# Fitting a helical minibinder to a Streptomyces metallopeptidase

A surface that mixes aromatic rings, polar loops and charges of both signs poses an awkward chemical problem: a binder has to cover the rings without stranding polar groups away from water or pressing like charges together. Such a site lay on the target here, a peptidase M10 metallopeptidase domain-containing protein from an unclassified Streptomyces.

Target sequence, possibly a single domain: MNGKRDSKSYSSVDDREISWTEATKYDKARTWAQSRWYTSNYRLNKVKVTPDDALTSNDLHWKDKKKADGALATWERHGNMGATDYIYLNKHYLDGRGDWASDYWRKAAAAHEFGHALGFCHKGQEKKSLMTPDMSEVASNQPTEHDRNAYHRLWG

Starting minibinder of 80 residues: QKSLKTLYKEYDKFQEKNVAEQDRLEAELERLEAEGKDGSEENKKRIAEVKQQLANPREEMARKMAKLLAAFKAEKAAKQ

Computed backbone of the complex, before any changes:
């Protein structure tokens, strides 16, 4: 858990970059999350997001899980030198006909977890942030004004 | 009456087009700002125009998101 404030060091970022690989079926949500947190729009472009070579260690690996644990997705930090962090997208909630099984919520869950990978902690729902812990109270499926301000404070 | 799932699907299509427009306009703005260091008045006018153009897709996104969230809250309340 990254505590109560945003942190460069409690993140998947290495030298202003997140190199990534993936084994998730949710390619649209992954692409959305990465492109909304790495874009000229609002100049969210201070941390590069780069596909990795399959022959090298990566900072972040996207994969799926299927577990009735109440979480749509999870960013899992592995703090060891050279270790890969993981984003798990949870098919238990994101597949099927339930309330969360839509491209909107797949994108929201992926973007929320990528926010953690960039070092952002949970925020109270009154801040109208993508990083609200209760997904039913999240105000957007992409960075909000609050999130953009936090990004610029942390990364420039 | 449209279901919430239909509203989310419609919003997703709209949102993809909307952010593509915002990305294009911001890329143009970055290019103009790099050129504007040479001080051209025509360039300064174009920068102002692009900034004004960006307001439209941003306002439209905010309006449609508010409608979607209101629909979500209404359905949540109706299930209680």
């Amino acid at each position: 858990m990254n505590g109560k404030r945003d942190s460069k060091s409690y993140s998947s970022v290495d030298d202003r970059e997140i190199s990534w690989t993936e084994a998730t079926k949710y390619d649209k949500a992954r692409t959305w999350a990465q492109s909304r947190w790495y874009t000229s729009n609002y100049r969210l472009n201070k941390v590069k997001v780069t596909p990795d070579d399959a022959l090298t260690s990566n900072d972040l690996h996207w994969k799926d899980k299927k577990k009735a644990d109440g979480a749509l997705a999870t960013w899992e930090r592995h703090g060891n030198m050279g270790a890969t962090d993981y984003i798990y997208l949870n098919k238990h909630y994101l597949d099927g006909r339930g309330d969360w099984a839509s491209d909107y919520w797949r994108k929201a869950a992926a973007a929320h977890e990528f926010g953690h990978a960039l070092g952002f902690c949970h925020k109270g729902q009154e801040k109208k942030s993508l990083m609200t812990p209760d997904m039913s109270e999240v105000a957007s499926n992409q960075p909000t004004e609050h999130d953009r301000n936090a990004y610029h404070r942390l990364w420039g | 009456q449209k279901s919430l799932k239909t509203l989310y699907k419609e919003y997703d299509k709209f949102q993809e087009k909307n952010v593509a427009e915002q990305d294009r306009l911001e890329a143009e703005l970055e290019r103009l700002e790099a050129e504007g260091k040479d001080g051209s008045e025509e360039n300064k006018k174009r920068i102002a125009e692009v900034k004004q153009q960006l307001a439209n897709p941003r306002e439209e996104m905010a309006r449609k998101m508010a409608k979607l969230l209101a629909a979500f809250k209404a359905e949540k309340a109706a299930k209680q």

All structures were computed rather than measured, as was every verdict on whether binding rose, fell or held steady. The binder met the target with two helices. Each design was made from, and compared with, the best one so far, called the template.

## 1. Q15R + D23A + R58E

In the starting binder, Gln15 lay against target Trp32 and hydrogen-bonded to Asn141. Binder Asp23 paired with target Arg36 and hydrogen-bonded to Thr39, while Arg58 bonded to target Asn41 and Tyr42.

The design ranked far worse and could not be placed reliably on the target. Charge mismatch may have contributed, since position 15 lay near target Lys107, but no single substitution could be blamed.

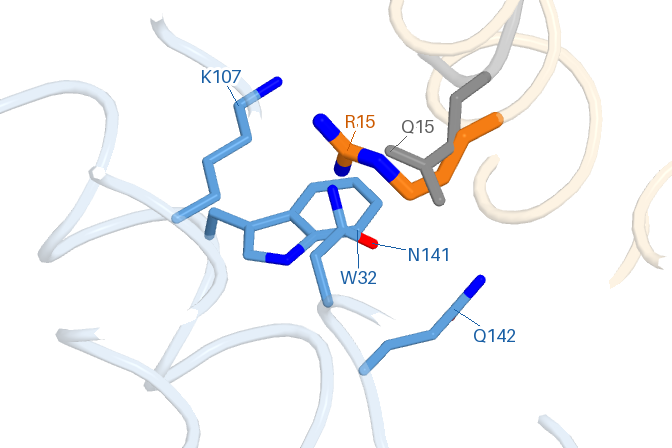
Q15R is overlaid on the template's pose near target Trp32, Lys107 and Asn141, with the old side chain gray, the new one orange and target residues blue. Dashes in these pictures mark polar contacts in a single prediction; the text follows the consensus of the predictions, so the two can differ.

## 2. E16L + E26R + M65T

Binder Glu16 touched target Trp32 and formed a salt bridge with Lys107, and Glu26 formed another with target Arg43. On the second helix, Met65 rested against target Tyr104 and Ser140.

Predicted binding was far weaker, with no trustworthy model of the complex. Removing two acids and putting an arginine near target Arg43 plausibly spoiled the charge match.

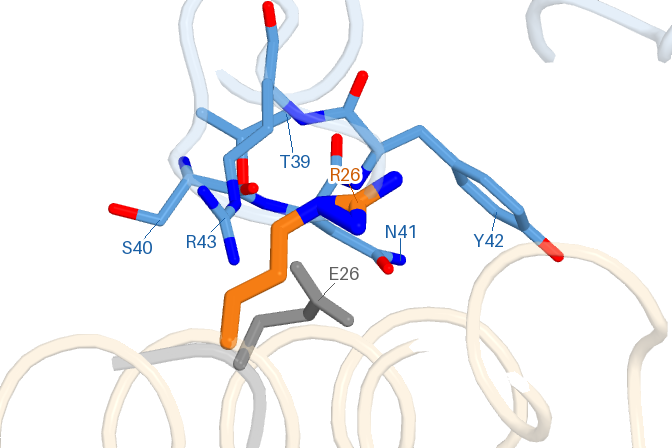
E26R is superimposed on the template's pose beside target Ser40, Asn41 and Arg43.

## 3. K5L + Y11W + E26K

Binder Lys5 only grazed target Arg97, Tyr11 leaned on target Tyr104, and Glu26 lay along the target loop carrying Ser40, Asn41 and Arg43.

This combination underperformed badly in silico, and its binding mode was unresolved. The new lysine might have repelled target Arg43, or the bulky tryptophan might have fitted poorly.

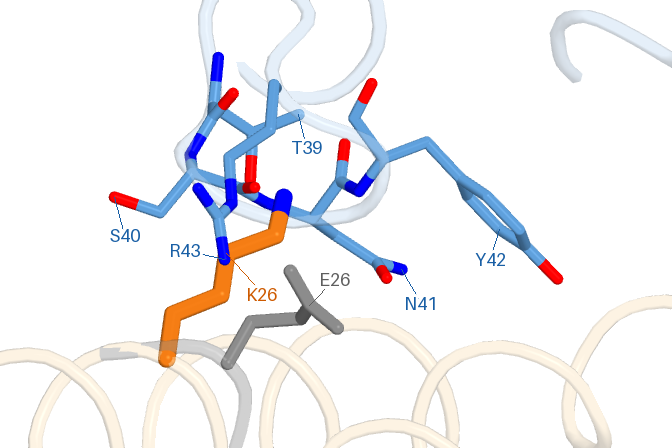
E26K appears in the template's pose alongside the target loop from Thr39 to Arg43.

## 4. D12M + E16D + E26D

All three binder acids formed salt bridges: Asp12 with target Lys28 and Lys107, Glu16 with target Lys107, and Glu26 with target Arg43.

The result ranked far below the template and gave no dependable pose. Methionine cannot pair with lysine, and aspartate keeps glutamate's charge with less reach, so both lost charge and altered geometry were possible causes.

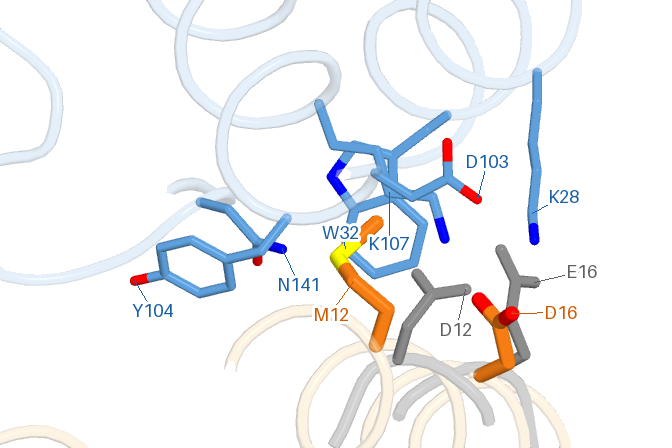
D12M + E16D is laid onto the template's pose near target Lys28, Trp32 and Lys107.

## 5. Q22W

Gln22, on the binder's first helix, hydrogen-bonded to target Asn41.

The design was predicted to bind more weakly. Trp22 found no stable partner, and contacts shifted along the helix, with binder Asp12 losing target Lys28 and Val19 losing target Arg36. New contacts elsewhere apparently did not compensate for trading a well-placed amide for a large ring.

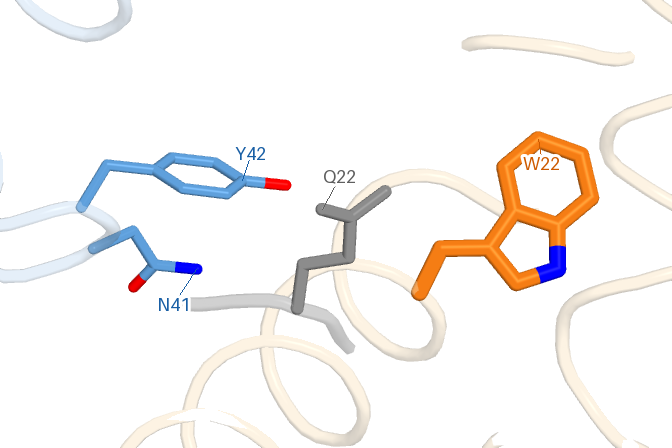
Q22W is shown beside target Asn41 and Tyr42.

## 6. Y11W + D12W + E16Q

Binder Tyr11 contacted target Tyr104, while Asp12 and Glu16 shared target Lys107, with Asp12 also reaching target Lys28.

The ranking fell steeply, and no credible complex emerged. Removing both acids probably left the lysines without partners, although crowding by two tryptophans could also have been responsible.

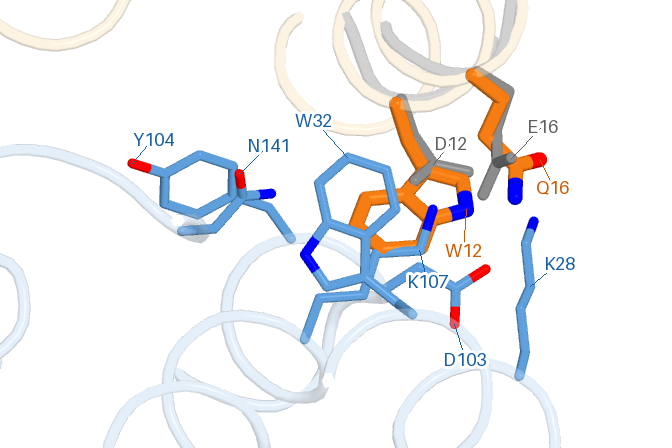
D12W + E16Q is mapped onto the template's pose among target Lys28, Tyr104 and Lys107.

## 7. D12K + E16W + D23L

These substitutions replaced the binder acids that paired with target Lys28, Lys107 and Arg36.

Modelled binding was much weaker, and the binder's placement was uncertain. A lysine facing lysines, together with hydrophobic groups facing charges, seemed a poor match for this basic stretch. The starting sequence was still the template.

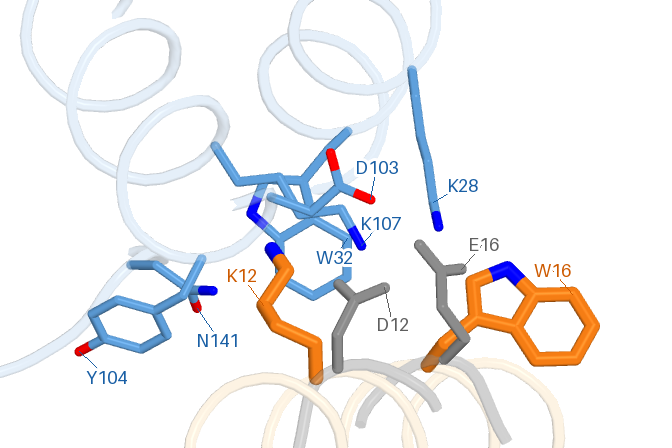
D12K + E16W is overlaid on the template's pose near target Lys28, Trp32 and Lys107.

## 8. Q15E

Binder Gln15 sat against target Trp32 and shared a hydrogen bond with Asn141. Glutamate offered nearly the same shape with a negative charge.

This design ranked better and became the template. Glu15 kept both contacts and added a salt bridge to target Lys107, while binder Glu16 gave up target Trp32 and Lys107. Farther away, binder Lys76 gained a bridge to target Asp99. Position 15 was probably the better place for the lysine's partner, because one side chain could pack, hydrogen-bond and pair charges at once.

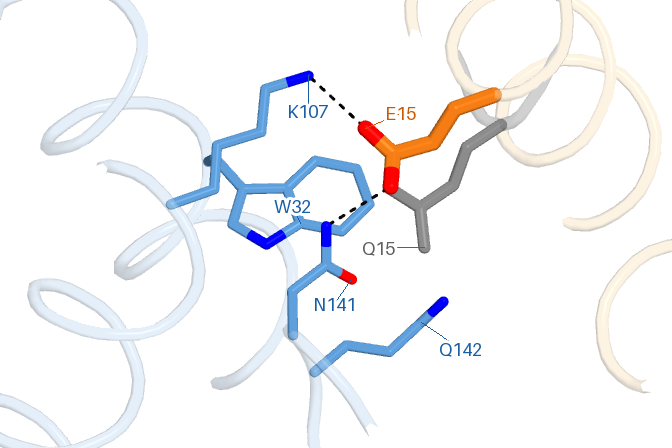
Q15E is shown with target Trp32, Lys107 and Asn141.

## 9. M61L

Met61, on the binder's second helix, only brushed target Gln142.

Predicted binding was essentially unchanged, and the template stayed. Leucine made the same glancing contact, suggesting that the exact shape of this side chain mattered little.

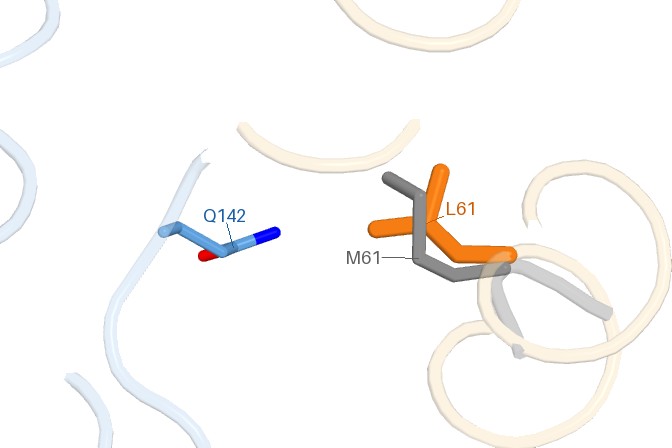
M61L is shown next to target Gln142.

## 10. E26A + M65E + K79R

Binder Glu26 lay on target Ser40 and Asn41 and paired with Arg43. Met65 covered target Tyr104 and Ser140, and Lys79 paired with target Asp99.

The design outperformed the template in silico, and all three substitutions were carried forward. Ala26 still touched the loop without the salt bridge, and Arg79 kept the link to target Asp99. Glu65 preserved methionine's packing while adding hydrogen bonds to target Tyr104, Ser140 and the backbone of Asn141. Those bonds offered a plausible explanation, but no design isolated their contribution.

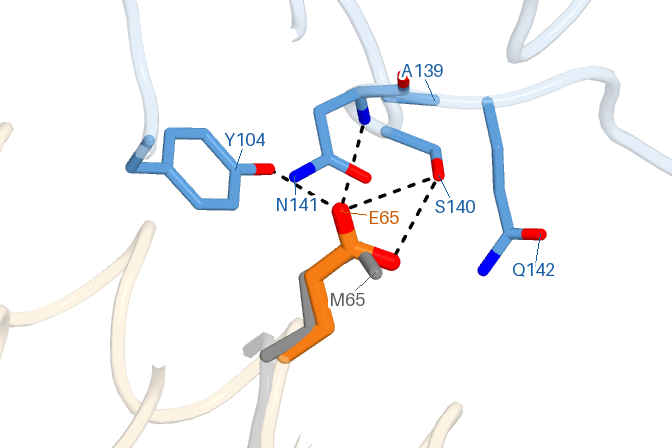
M65E is shown among target Tyr104, Ser140 and Asn141.

## 11. D23N

Binder Asp23 held a salt bridge to target Arg36 and a hydrogen bond to Thr39.

The neutral amide ranked about level with the template and was not adopted. Asn23 barely reached either partner, and binder Ala26 and Glu30 also lost contacts with the target loop. The contacts did not explain why these losses cost so little.

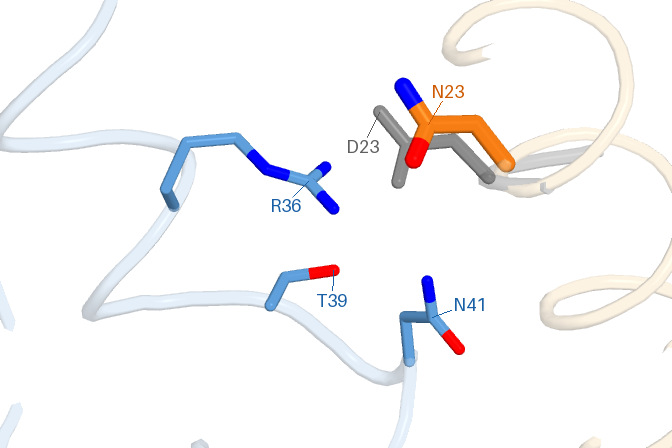
D23N is shown near target Arg36, Thr39 and Asn41.

## 12. Q22N

Binder Gln22 hydrogen-bonded to target Asn41, and asparagine carried the same amide on a shorter arm.

This design underperformed in silico and was set aside. Asn22 scarcely touched target Asn41, while binder Asp23 lost its bond to target Thr39 and Ala26 slipped off target Ser40. Together with Q22W, this suggested that the position needed both a suitable polar group and glutamine's reach.

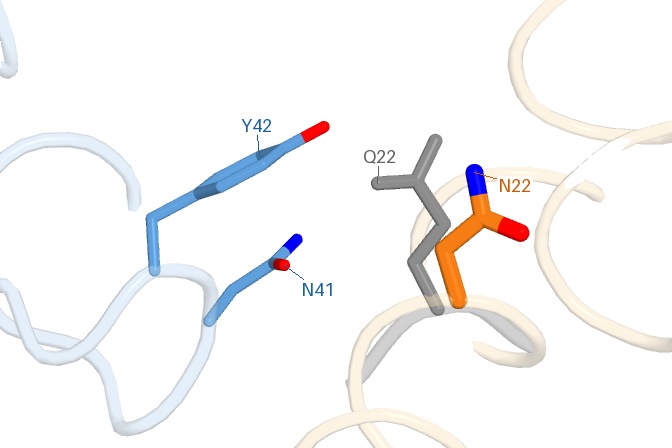
Q22N is shown facing target Asn41 and Tyr42.

## 13. M61A

Binder Met61, in marginal contact with target Gln142, was cut back to a methyl side chain.

The ranking hardly moved, so methionine remained. Ala61 made no persistent contact with the target, and, as with leucine, the result implied that this position contributed little to the interface.

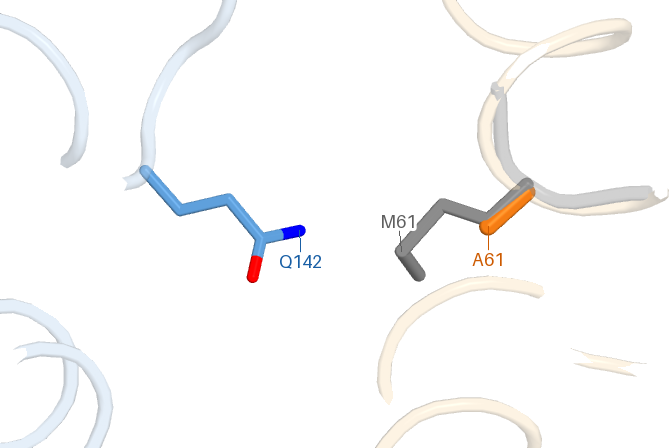
M61A is shown near target Gln142.

## 14. A26G

The methyl group of binder Ala26 rested on target Ser40 and Asn41.

Removing it left predicted binding about the same, and the template kept alanine. Gly26 only skimmed those residues, so the packing was probably worth little.

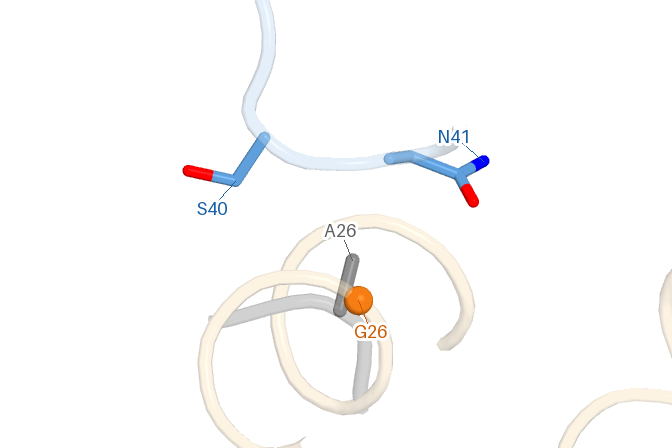
A26G is shown beside target Ser40 and Asn41.

## 15. E33K + R58F + F72G

Binder Glu33 paired with target Arg43, Arg58 hydrogen-bonded to target Asn41 and Tyr42, and Phe72 nestled against target Trp100, Trp105 and Ser136.

The design was predicted to bind far more weakly and was discarded. Lys33 and Gly72 had no lasting partners, while Phe58 lay against target Tyr42 and Arg148 without the hydrogen bonds. Binder Asp12 also lost both salt bridges, and Gln22 switched from target Asn41 to Arg36. The whole interface appeared disturbed, though the share due to each substitution was unknown.

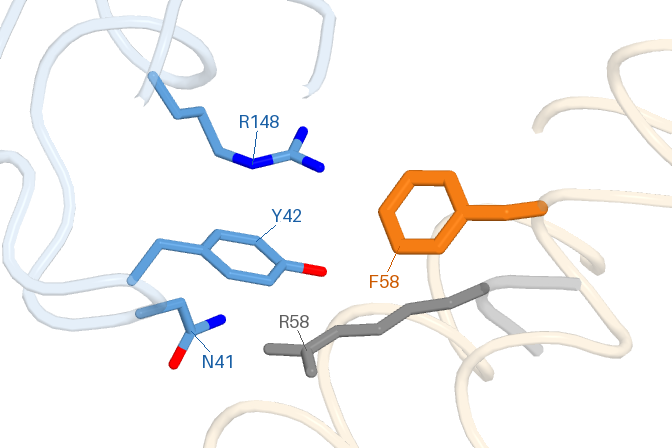
R58F is shown with target Asn41, Tyr42 and Arg148.

## 16. E30T

Binder Glu30 hydrogen-bonded to target Ser40 and Asn45.

The design performed on a par with the template in silico and did not replace it. Thr30 retained only a faint contact with target Ser40. The lost bonds may have been worth little because water competed for the same groups.

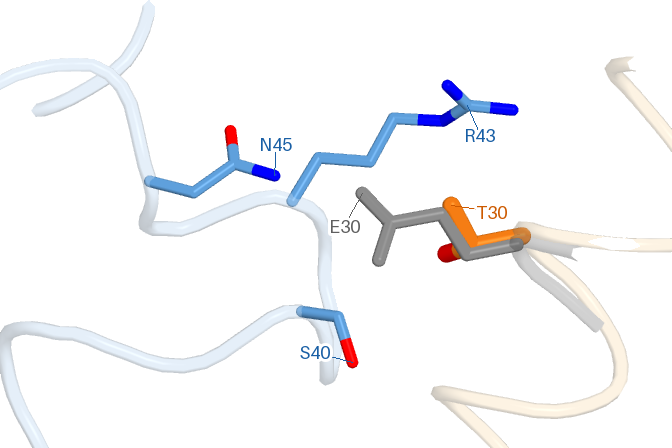
E30T is shown near target Ser40, Arg43 and Asn45.

## The resulting binder

The best overall was design 10, which carried Q15E + E26A + M65E + K79R. It ranked far better than the start and had a confidently predicted interface.

Final sequence: QKSLKTLYKEYDKFEEKNVAEQDRLAAELERLEAEGKDGSEENKKRIAEVKQQLANPREEMARKEAKLLAAFKAEKAARQ

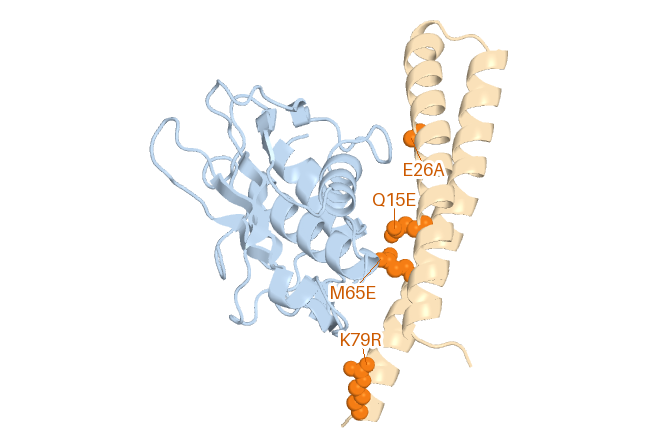
The final complex is shown with the target pale blue, the binder pale orange and the side chains that differ from the start as orange spheres.

## What this target wanted from a binder

On the first helix, the predictions favored acids facing the target's lysines: Asp12 at target Lys28 and Lys107, and Glu15 at target Lys107, Trp32 and Asn141. Q15E was the only improvement traced to a single substitution. Binder position 22 favored glutamine, which reached target Asn41, over either asparagine or tryptophan.

In the best model, binder Tyr8, Tyr11, Leu68, Leu69 and Phe72 covered the aromatic patch of target Trp100, Tyr104 and Trp105. Binder Glu65 hydrogen-bonded at its polar rim, Arg58 held target Asn41 and Tyr42, and basic residues at binder positions 73, 76 and 79 met target Glu137 and Asp99. None of these was tested alone. Binder positions 23, 26, 30 and 61 tolerated the single substitutions tried, so a visible contact was not always an important one.

The predictions disfavored combinations that stripped or reversed the first helix's negative charge, added bulky rings at binder positions 11, 12 or 16, or removed Arg58 along with other interface residues. They favored a hydrophobic cover for the target's rings, flanked by complementary charges and polar side chains long enough to reach their partners.